Editing a minibinder against 2-isopropylmalate synthase

The target is 2-isopropylmalate synthase, or possibly one domain of it: MKFRSQVEPPEPMRGLEVPPEVVAALGGGARPPVTITVNGHSWKSRVAILRGRHLLGLSIANRRAAGVEIGEEVEVELELDTEPRVVAEPPDFARALDDDPLARAAYDDLTQSRKREHVRAVESAKKPETRRRRIEKVIATLRG

The starting binder has 82 residues: MSIEDQIERLEDLLMEEGDAKAGYKLFKKIAKRFKREYKLEPQELRGLKKFAKEAKKASKKKFFSKDLIQEIIYFLGNLNDQ

Predicted structure:
């Protein structure tokens, strides 16, 4: 997806606004992980929402690498980042999730931090019965 | 545990769980890690100071506004995009 955006003066949150129609067209939800390209320089980030605006962060390092100045209008190429970081699922936990499509969907929608928290709770169980009960509790929680 | 993971955890603590004290504690840990592990520009250090003051104030009130949470997460994400 390509669009034009003006490099915003920060103080200190320099960024590029993304039109709502571009976010919708990407198809990755409201805050998708993305690869951003400006002037042939690419970096990875996540679409942010701030006061109802969709923003791409533009660090000082990335601004310098892209060779852009505050106030400059630039062409932005935006693509979904299809290789997100993956939280390793213990095999027994993965099986329980896969056996329950609603729980699987809810889990896949969690942030990496929330996924890691559940994995930690399961993995910290020392006894098999405790581990199984924790997995069952997580599944029940995910289903609401 | 990656700094990305810590930033995501911070957002969950503040936005989903509403745990202002744990959130502020984690924010300080993340800020200290950025100062130790990254070459921060003066503007970035000023931003950390600004948000440390705002986060401390919000923690004392036991309430982080949605706008402040979004600003903190956006700022930290930008530091990490280097």
């Amino acid at each position: 997806m390509k669009f034009r955006s003006q490099v915003e003066p920060p103080e200190p949150m320099r960024g590029l606004e993304v039109p709502p129609e571009v976010v919708a067209a990407l198809g990755g939800g409201a805050r998708p992980p993305v690869t951003i390209t400006v002037n042939g320089h690419s970096w990875k980030s996540r679409v942010a929402i701030l006061r109802g605006r969709h923003l791409l962060g533009l660090s000082i390092a990335n601004r310098r690498a892209a060779g852009v100045e505050i106030g400059e209008e630039v062409e932005v190429e935006l693509e979904l980042d299809t290789e997100p970081r993956v939280v390793a699922e213990p095999p027994d936990f993965a099986r329980a999730l896969d056996d329950d499509p609603l729980a699987r969907a809810a889990y896949d929608d969690l942030t990496q931090s929330r996924k890691r928290e559940h994995v930690r709770a399961v993995e910290s169980a020392k006894k098999p019965e405790t581990r199984r009960r924790r997995i069952e509790k997580v599944i029940a929680t995910l289903r609401g | 545990m990656s700094i990305e993971d810590q930033i995501e955890r911070l957002e969950d603590l503040l936005m989903e769980e509403g745990d202002a004290k744990a959130g502020y504690k984690l924010f300080k840990k993340i800020a200290k890690r950025f100062k130790r592990e990254y070459k921060l520009e003066p503007q970035e250090l000023r931003g950390l100071k600004k948000f440390a003051k705002e986060a401390k104030k919000a923690s004392k009130k036991k309430f982080f506004s949605k706008d402040l949470i979004q600003e903190i997460i956006y700022f930290l994400g930008n530091l990490n995009d280097q």

The target site combines strands and loops bearing M13, A48, I49, L50 and L55 with a short helix bearing I60. It also includes the positively charged R14, R31, R46, R51 and R64. The binder lays helix 4 across the strands, with helices 1 and 3 making further contacts. All structures and binding changes here are a computer model's predictions, not measurements.

Each step edits the running best, initially the starting binder, and is compared with it. Edited positions always belong to the binder.

1. What happens with E to W at position 11 and Q to E at position 70? In helix 1, E11 forms a salt bridge with target R31; in helix 4, Q70 rests against target L50. Computed binding goes up, and both edits are carried forward. W11 lies against R31, while E70 packs against target I49 and L50 and hydrogen-bonds to the backbone of target R51. Binder E8 also gains salt bridges to target R31 and R46. A carboxylate accepts hydrogen bonds well and may anchor helix 4, though either edit could account for the gain.

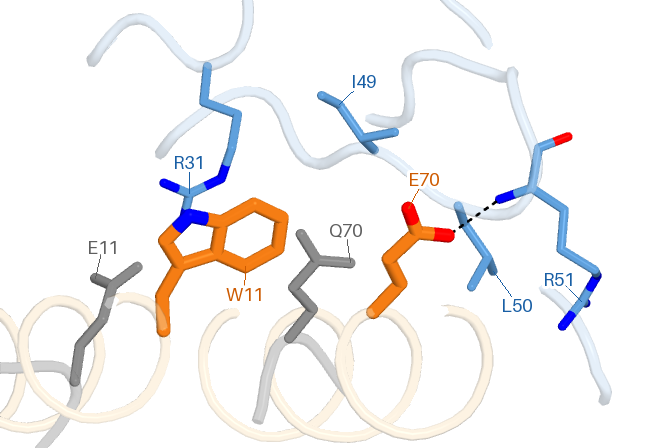
Q70E and E11W with target R31, I49, L50 and R51; old side chains are gray, new ones orange and target residues blue. Dashes in these pictures mark polar contacts in a single prediction; the discussion ignores those that don't recur across predictions.

2. How does the binder fare with E to I at position 16 and Q to N at position 82? E16 in helix 1 has no lasting target contact, and the terminal Q82 grazes target S59. Computed binding is essentially unchanged, so the running best stays. N82 hydrogen-bonds to S59 without evident benefit, and I16 stays clear of the target.

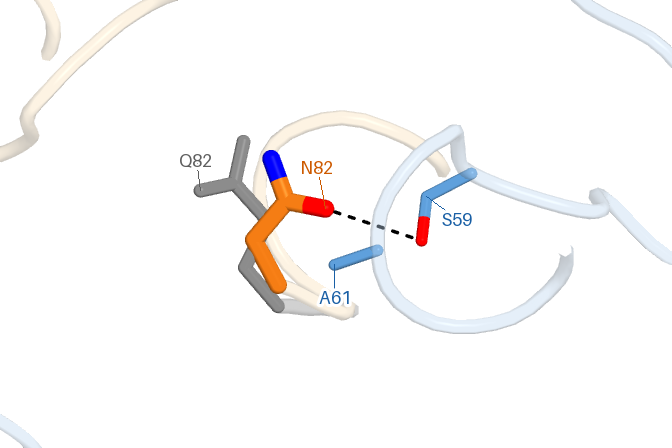
Q82N with target S59 and A61, the old binder overlaid on the new pose.

3. What follows from E to F at position 4, E to Q at position 44 and Y to H at position 74? E4 pairs with target R46, and E44 in helix 3 leans on target I60. Y74 in helix 4 sits against target R14, A48, L55 and G57, hydrogen-bonding to the R14 backbone. The design ranks far lower. The pose shifts, F4 meets R46 without a salt bridge, and Q44 leaves I60. H74 keeps some packing but loses the backbone bond, perhaps because histidine lacks tyrosine's reach.

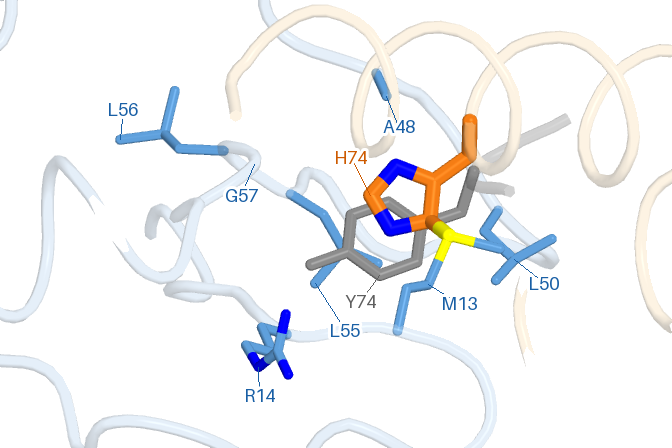
Y74H with target M13, R14, A48, L55 and G57.

4. What about E to D at position 70 and F to I at position 75? E70 holds the target's I49–R51 stretch, while F75 in helix 4 has no stable contact. Computed binding goes down sharply. I75 reaches target P12 and M13, but D70 only skims I49 and L50, and binder E8 loses its salt bridges. Aspartate keeps the charge yet may be too short to reach the R51 backbone.

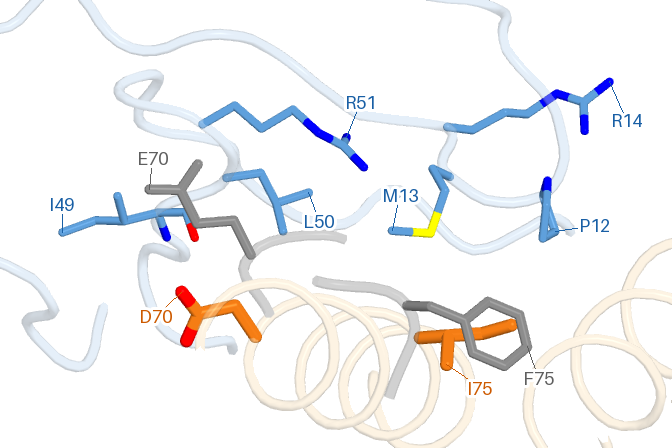
E70D and F75I with target P12, M13, I49, L50 and R51.

5. What is the effect of W to E at position 11 and L to I at position 13? W11 covers target R31, and L13, also in helix 1, makes no regular contact. The pair is computed to be unfavorable. Binder E11 regains its salt bridge, but E8 loses its own to target R31 and R46. Tryptophan may leave R31 available to E8 where a second glutamate competes. I13 remains off the interface but could affect the helix.

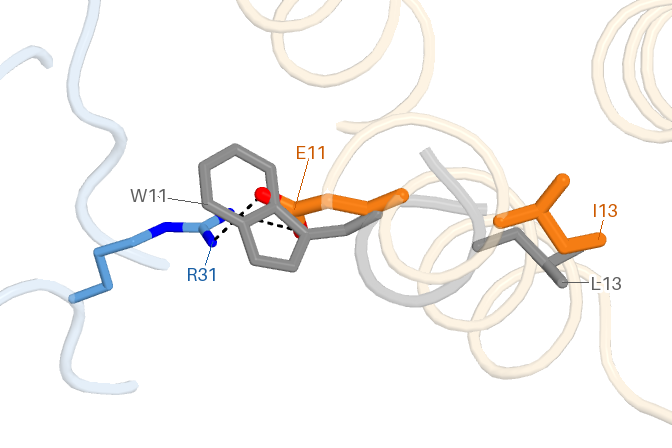
W11E and L13I with target R31.

6. Where do E to R at position 8, Y to F at position 74 and F to W at position 75 lead? E8 bridges target R31 and R46, Y74 bonds to the target's R14 backbone, and F75 has no settled partner. They lead to a design that ranks much lower. R8 puts positive charge beside R46. F74 packs broadly but has no hydroxyl for the backbone bond, and W75 meets target M13. Repulsion and the missing bond are both plausible causes.

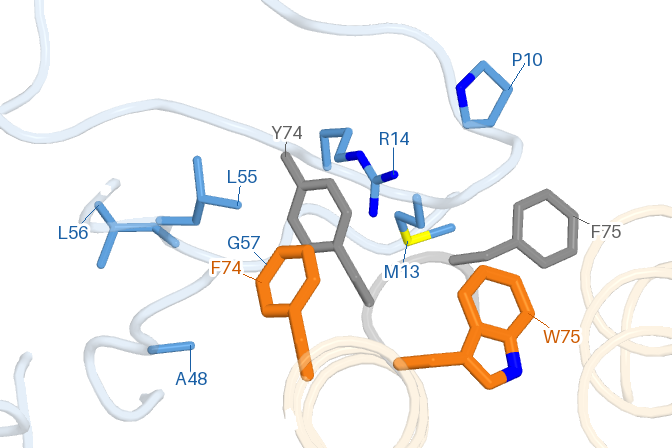
Y74F and F75W with target M13, R14, A48, L55 and G57.

7. What comes of M to Q at position 1 and D to E at position 67? M1 has no persistent contact, and D67 in helix 4 lies against target R51. The design ranks about level and is set aside. Q1 brushes target D109, and E67 forms a salt bridge with R51, which may be too exposed to water to add much.

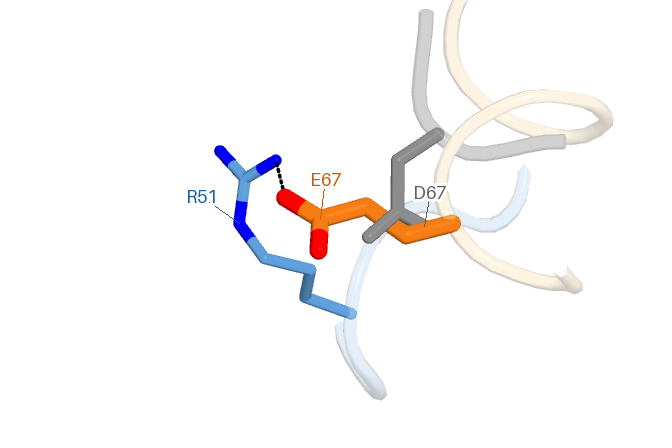
D67E with target R51.

8. How do M to L at position 1, E to H at position 70 and F to Y at position 75 play out? Of the old residues, only E70 is steadily engaged, along target I49 to R51. Computed binding goes down steeply. L1 skims target R116 and R120, and Y75 touches target M13. H70 bonds to the I49 backbone instead of R51's, the pose moves, and binder E8 loses its arginine partners. Histidine may be unable to hold helix 4 where glutamate does.

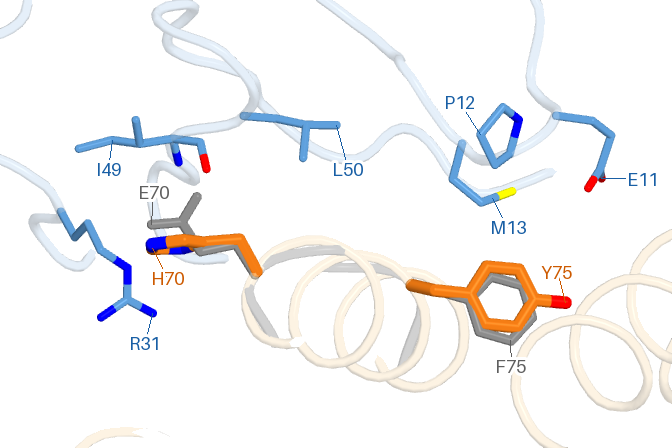
E70H and F75Y with target M13, I49 and L50, the old binder overlaid on the new pose.

9. What happens with E to H at position 44 and E to A at position 71? E44 touches target I60; E71 in helix 4 packs against target L50 and pairs with target R51. Computed binding holds roughly steady, and neither edit is kept. H44 leaves I60, as do binder E41 and Q43, and A71 loses the salt bridge. These contacts appear dispensable here.

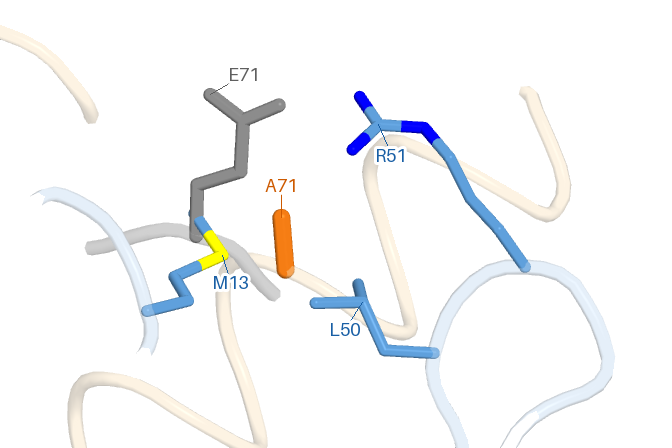
E71A with target M13, L50 and R51.

10. What about E to D at position 44 and I to M at position 73? E44 rests on target I60, and I73 in helix 4 grazes target R31. The pair is computed to be about neutral, leaving the running best in place. D44 brushes target R14, and M73 stays at the edge of R31. Losing I60 again seems to cost little.

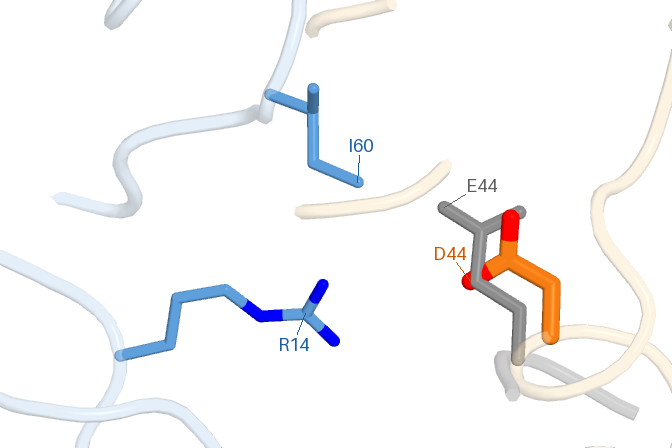
E44D with target R14 and I60.

11. What results from S to A at position 2, D to E at position 5 and E to L at position 44? S2 has no firm contact, D5 in helix 1 skims target S113, and E44 meets target I60. The ranking hardly moves, so nothing is carried forward. A2 stays free, E5 pairs with target R116, and L44 trades I60 for target P12. These are probably peripheral contacts.

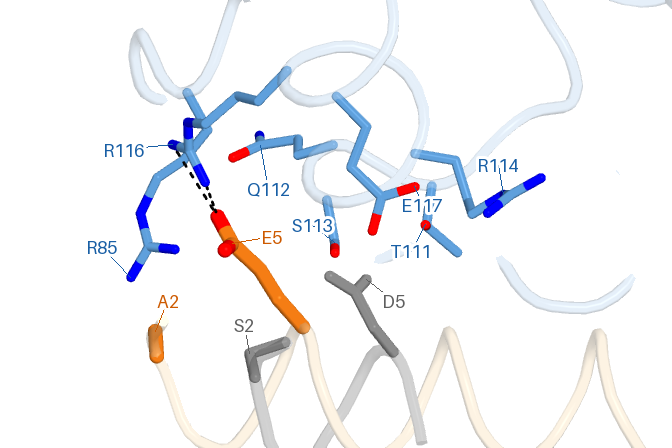
D5E and S2A with target S113 and R116.

12. How does the design respond to Q to M at position 43, E to V at position 44 and E to F at position 70? Q43 and E44 in helix 3 touch target I60, and E70 bonds to the target's R51 backbone. The set is computed to be strongly unfavorable. M43 and V44 leave I60, while F70 retains only target I49. Since losing I60 is tolerated elsewhere, the likelier cause is a phenyl ring that cannot make the backbone bond.

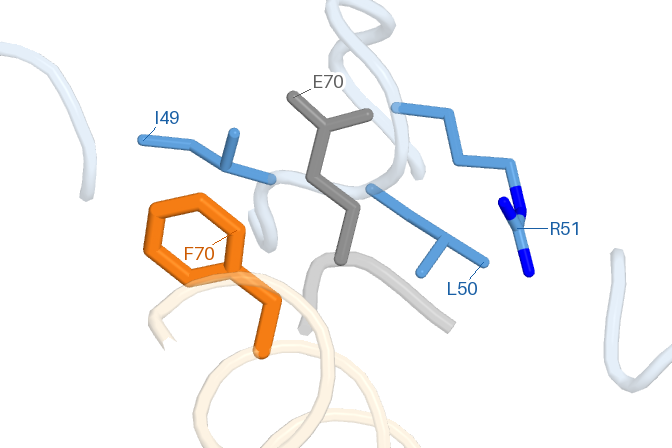
E70F with target I49, L50 and R51.

13. What follows from M to R at position 15, F to V at position 75 and Q to N at position 82? M15 in helix 1 and F75 lack lasting contacts, and Q82 grazes target S59. The design ranks higher and becomes the running best. R15 stays off the target, V75 brushes target P12, and N82 lightly touches target S59, A61 and N62. Such faint contacts do not explain the gain.

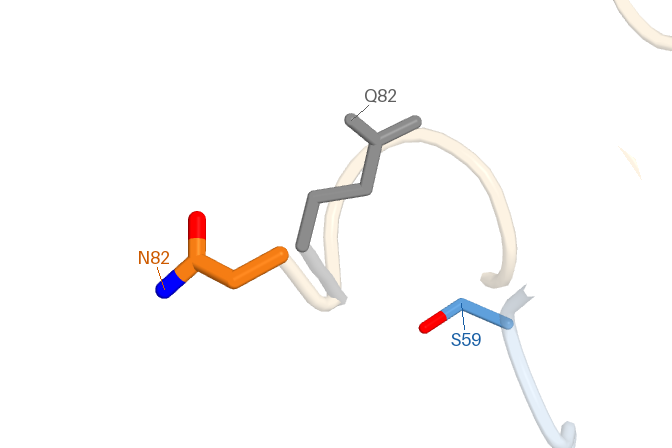
Q82N with target S59.

14. What is the effect of Q to E at position 43 and D to E at position 67? Q43 lies against target E11 and I60, and D67 now pairs with target R51. Computed binding goes up, and both edits are kept. E43 forms a salt bridge with target R14, while E67 only skims target L50 and R51. The new charge pair is the likelier reason, as the edit at 67 brings no evident gain in step 7.

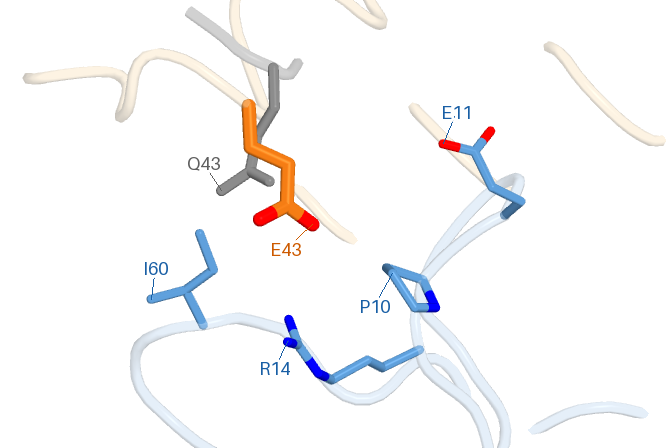
Q43E with target E11, R14 and I60.

15. What comes of E to R at position 71 and N to S at position 78? E71 pairs with target R51. N78 in helix 4 nestles against target M13, G57 and S59, hydrogen-bonding to the S59 backbone. The design ranks far lower. R71 keeps target L50 but loses the salt bridge, S78 keeps only M13, and binder N82 loses bonds it has been making to target S59 and A61. Given that alanine is tolerated at 71, the trouble may be the added positive charge, serine's short reach, or both.

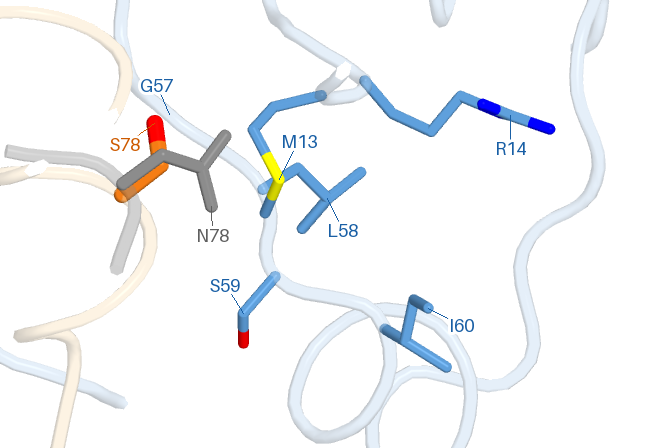
N78S with target M13, G57 and S59.

16. What happens with E to Q at position 43 and E to P at position 70? E43 pairs with target R14, and E70 holds target I49 to R51. Computed binding goes down by a wide margin. Q43 loses the salt bridge, P70 scarcely reaches I49 and L50, and binder E8 parts from its arginines. Proline cannot supply glutamate's hydrogen bond and may also distort helix 4.

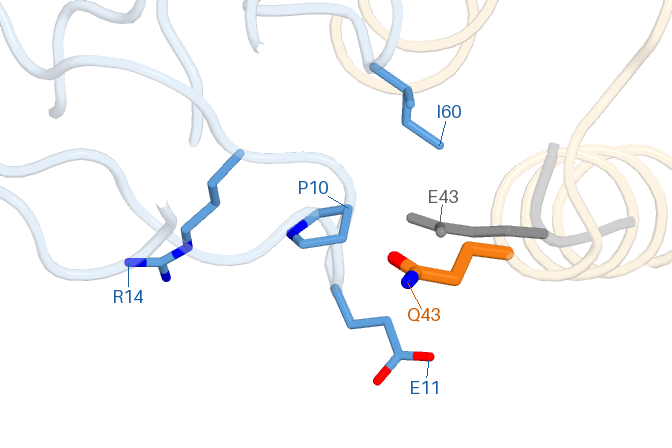
E43Q with target E11, R14 and I60.

The best design overall comes from step 14 and carries W11, R15, E43, E67, E70, V75 and N82. It ranks far higher than the start, and its interface is predicted with confidence.

Its sequence is: MSIEDQIERLWDLLREEGDAKAGYKLFKKIAKRFKREYKLEPEELRGLKKFAKEAKKASKKKFFSKELIEEIIYVLGNLNDN

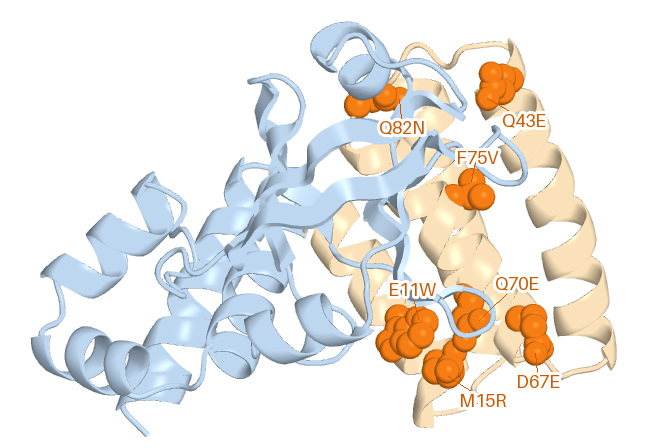
The final complex, with the target pale blue, the binder pale orange and side chains that differ from the start as orange spheres.

The predictions favor a binder whose helix 4 combines packing with hydrogen bonds to the target's backbone. That means glutamate at 70 for target I49 to R51, tyrosine at 74 for the patch around target M13, R14, A48 and L55, and asparagine at 78 for target S59. Around this core, they favor glutamate at 8 for target R31 and R46, tryptophan at 11 against R31, and glutamate at 43 for R14. Binder positions 1, 2, 5, 44 and 67 look more forgiving.

Because edits always come in groups, each preference is an inference. The computed results argue against shorter, aromatic or proline replacements at 70, losing the hydroxyl at 74, shortening 78, and putting arginine at 8 or 71, facing the target's own arginines.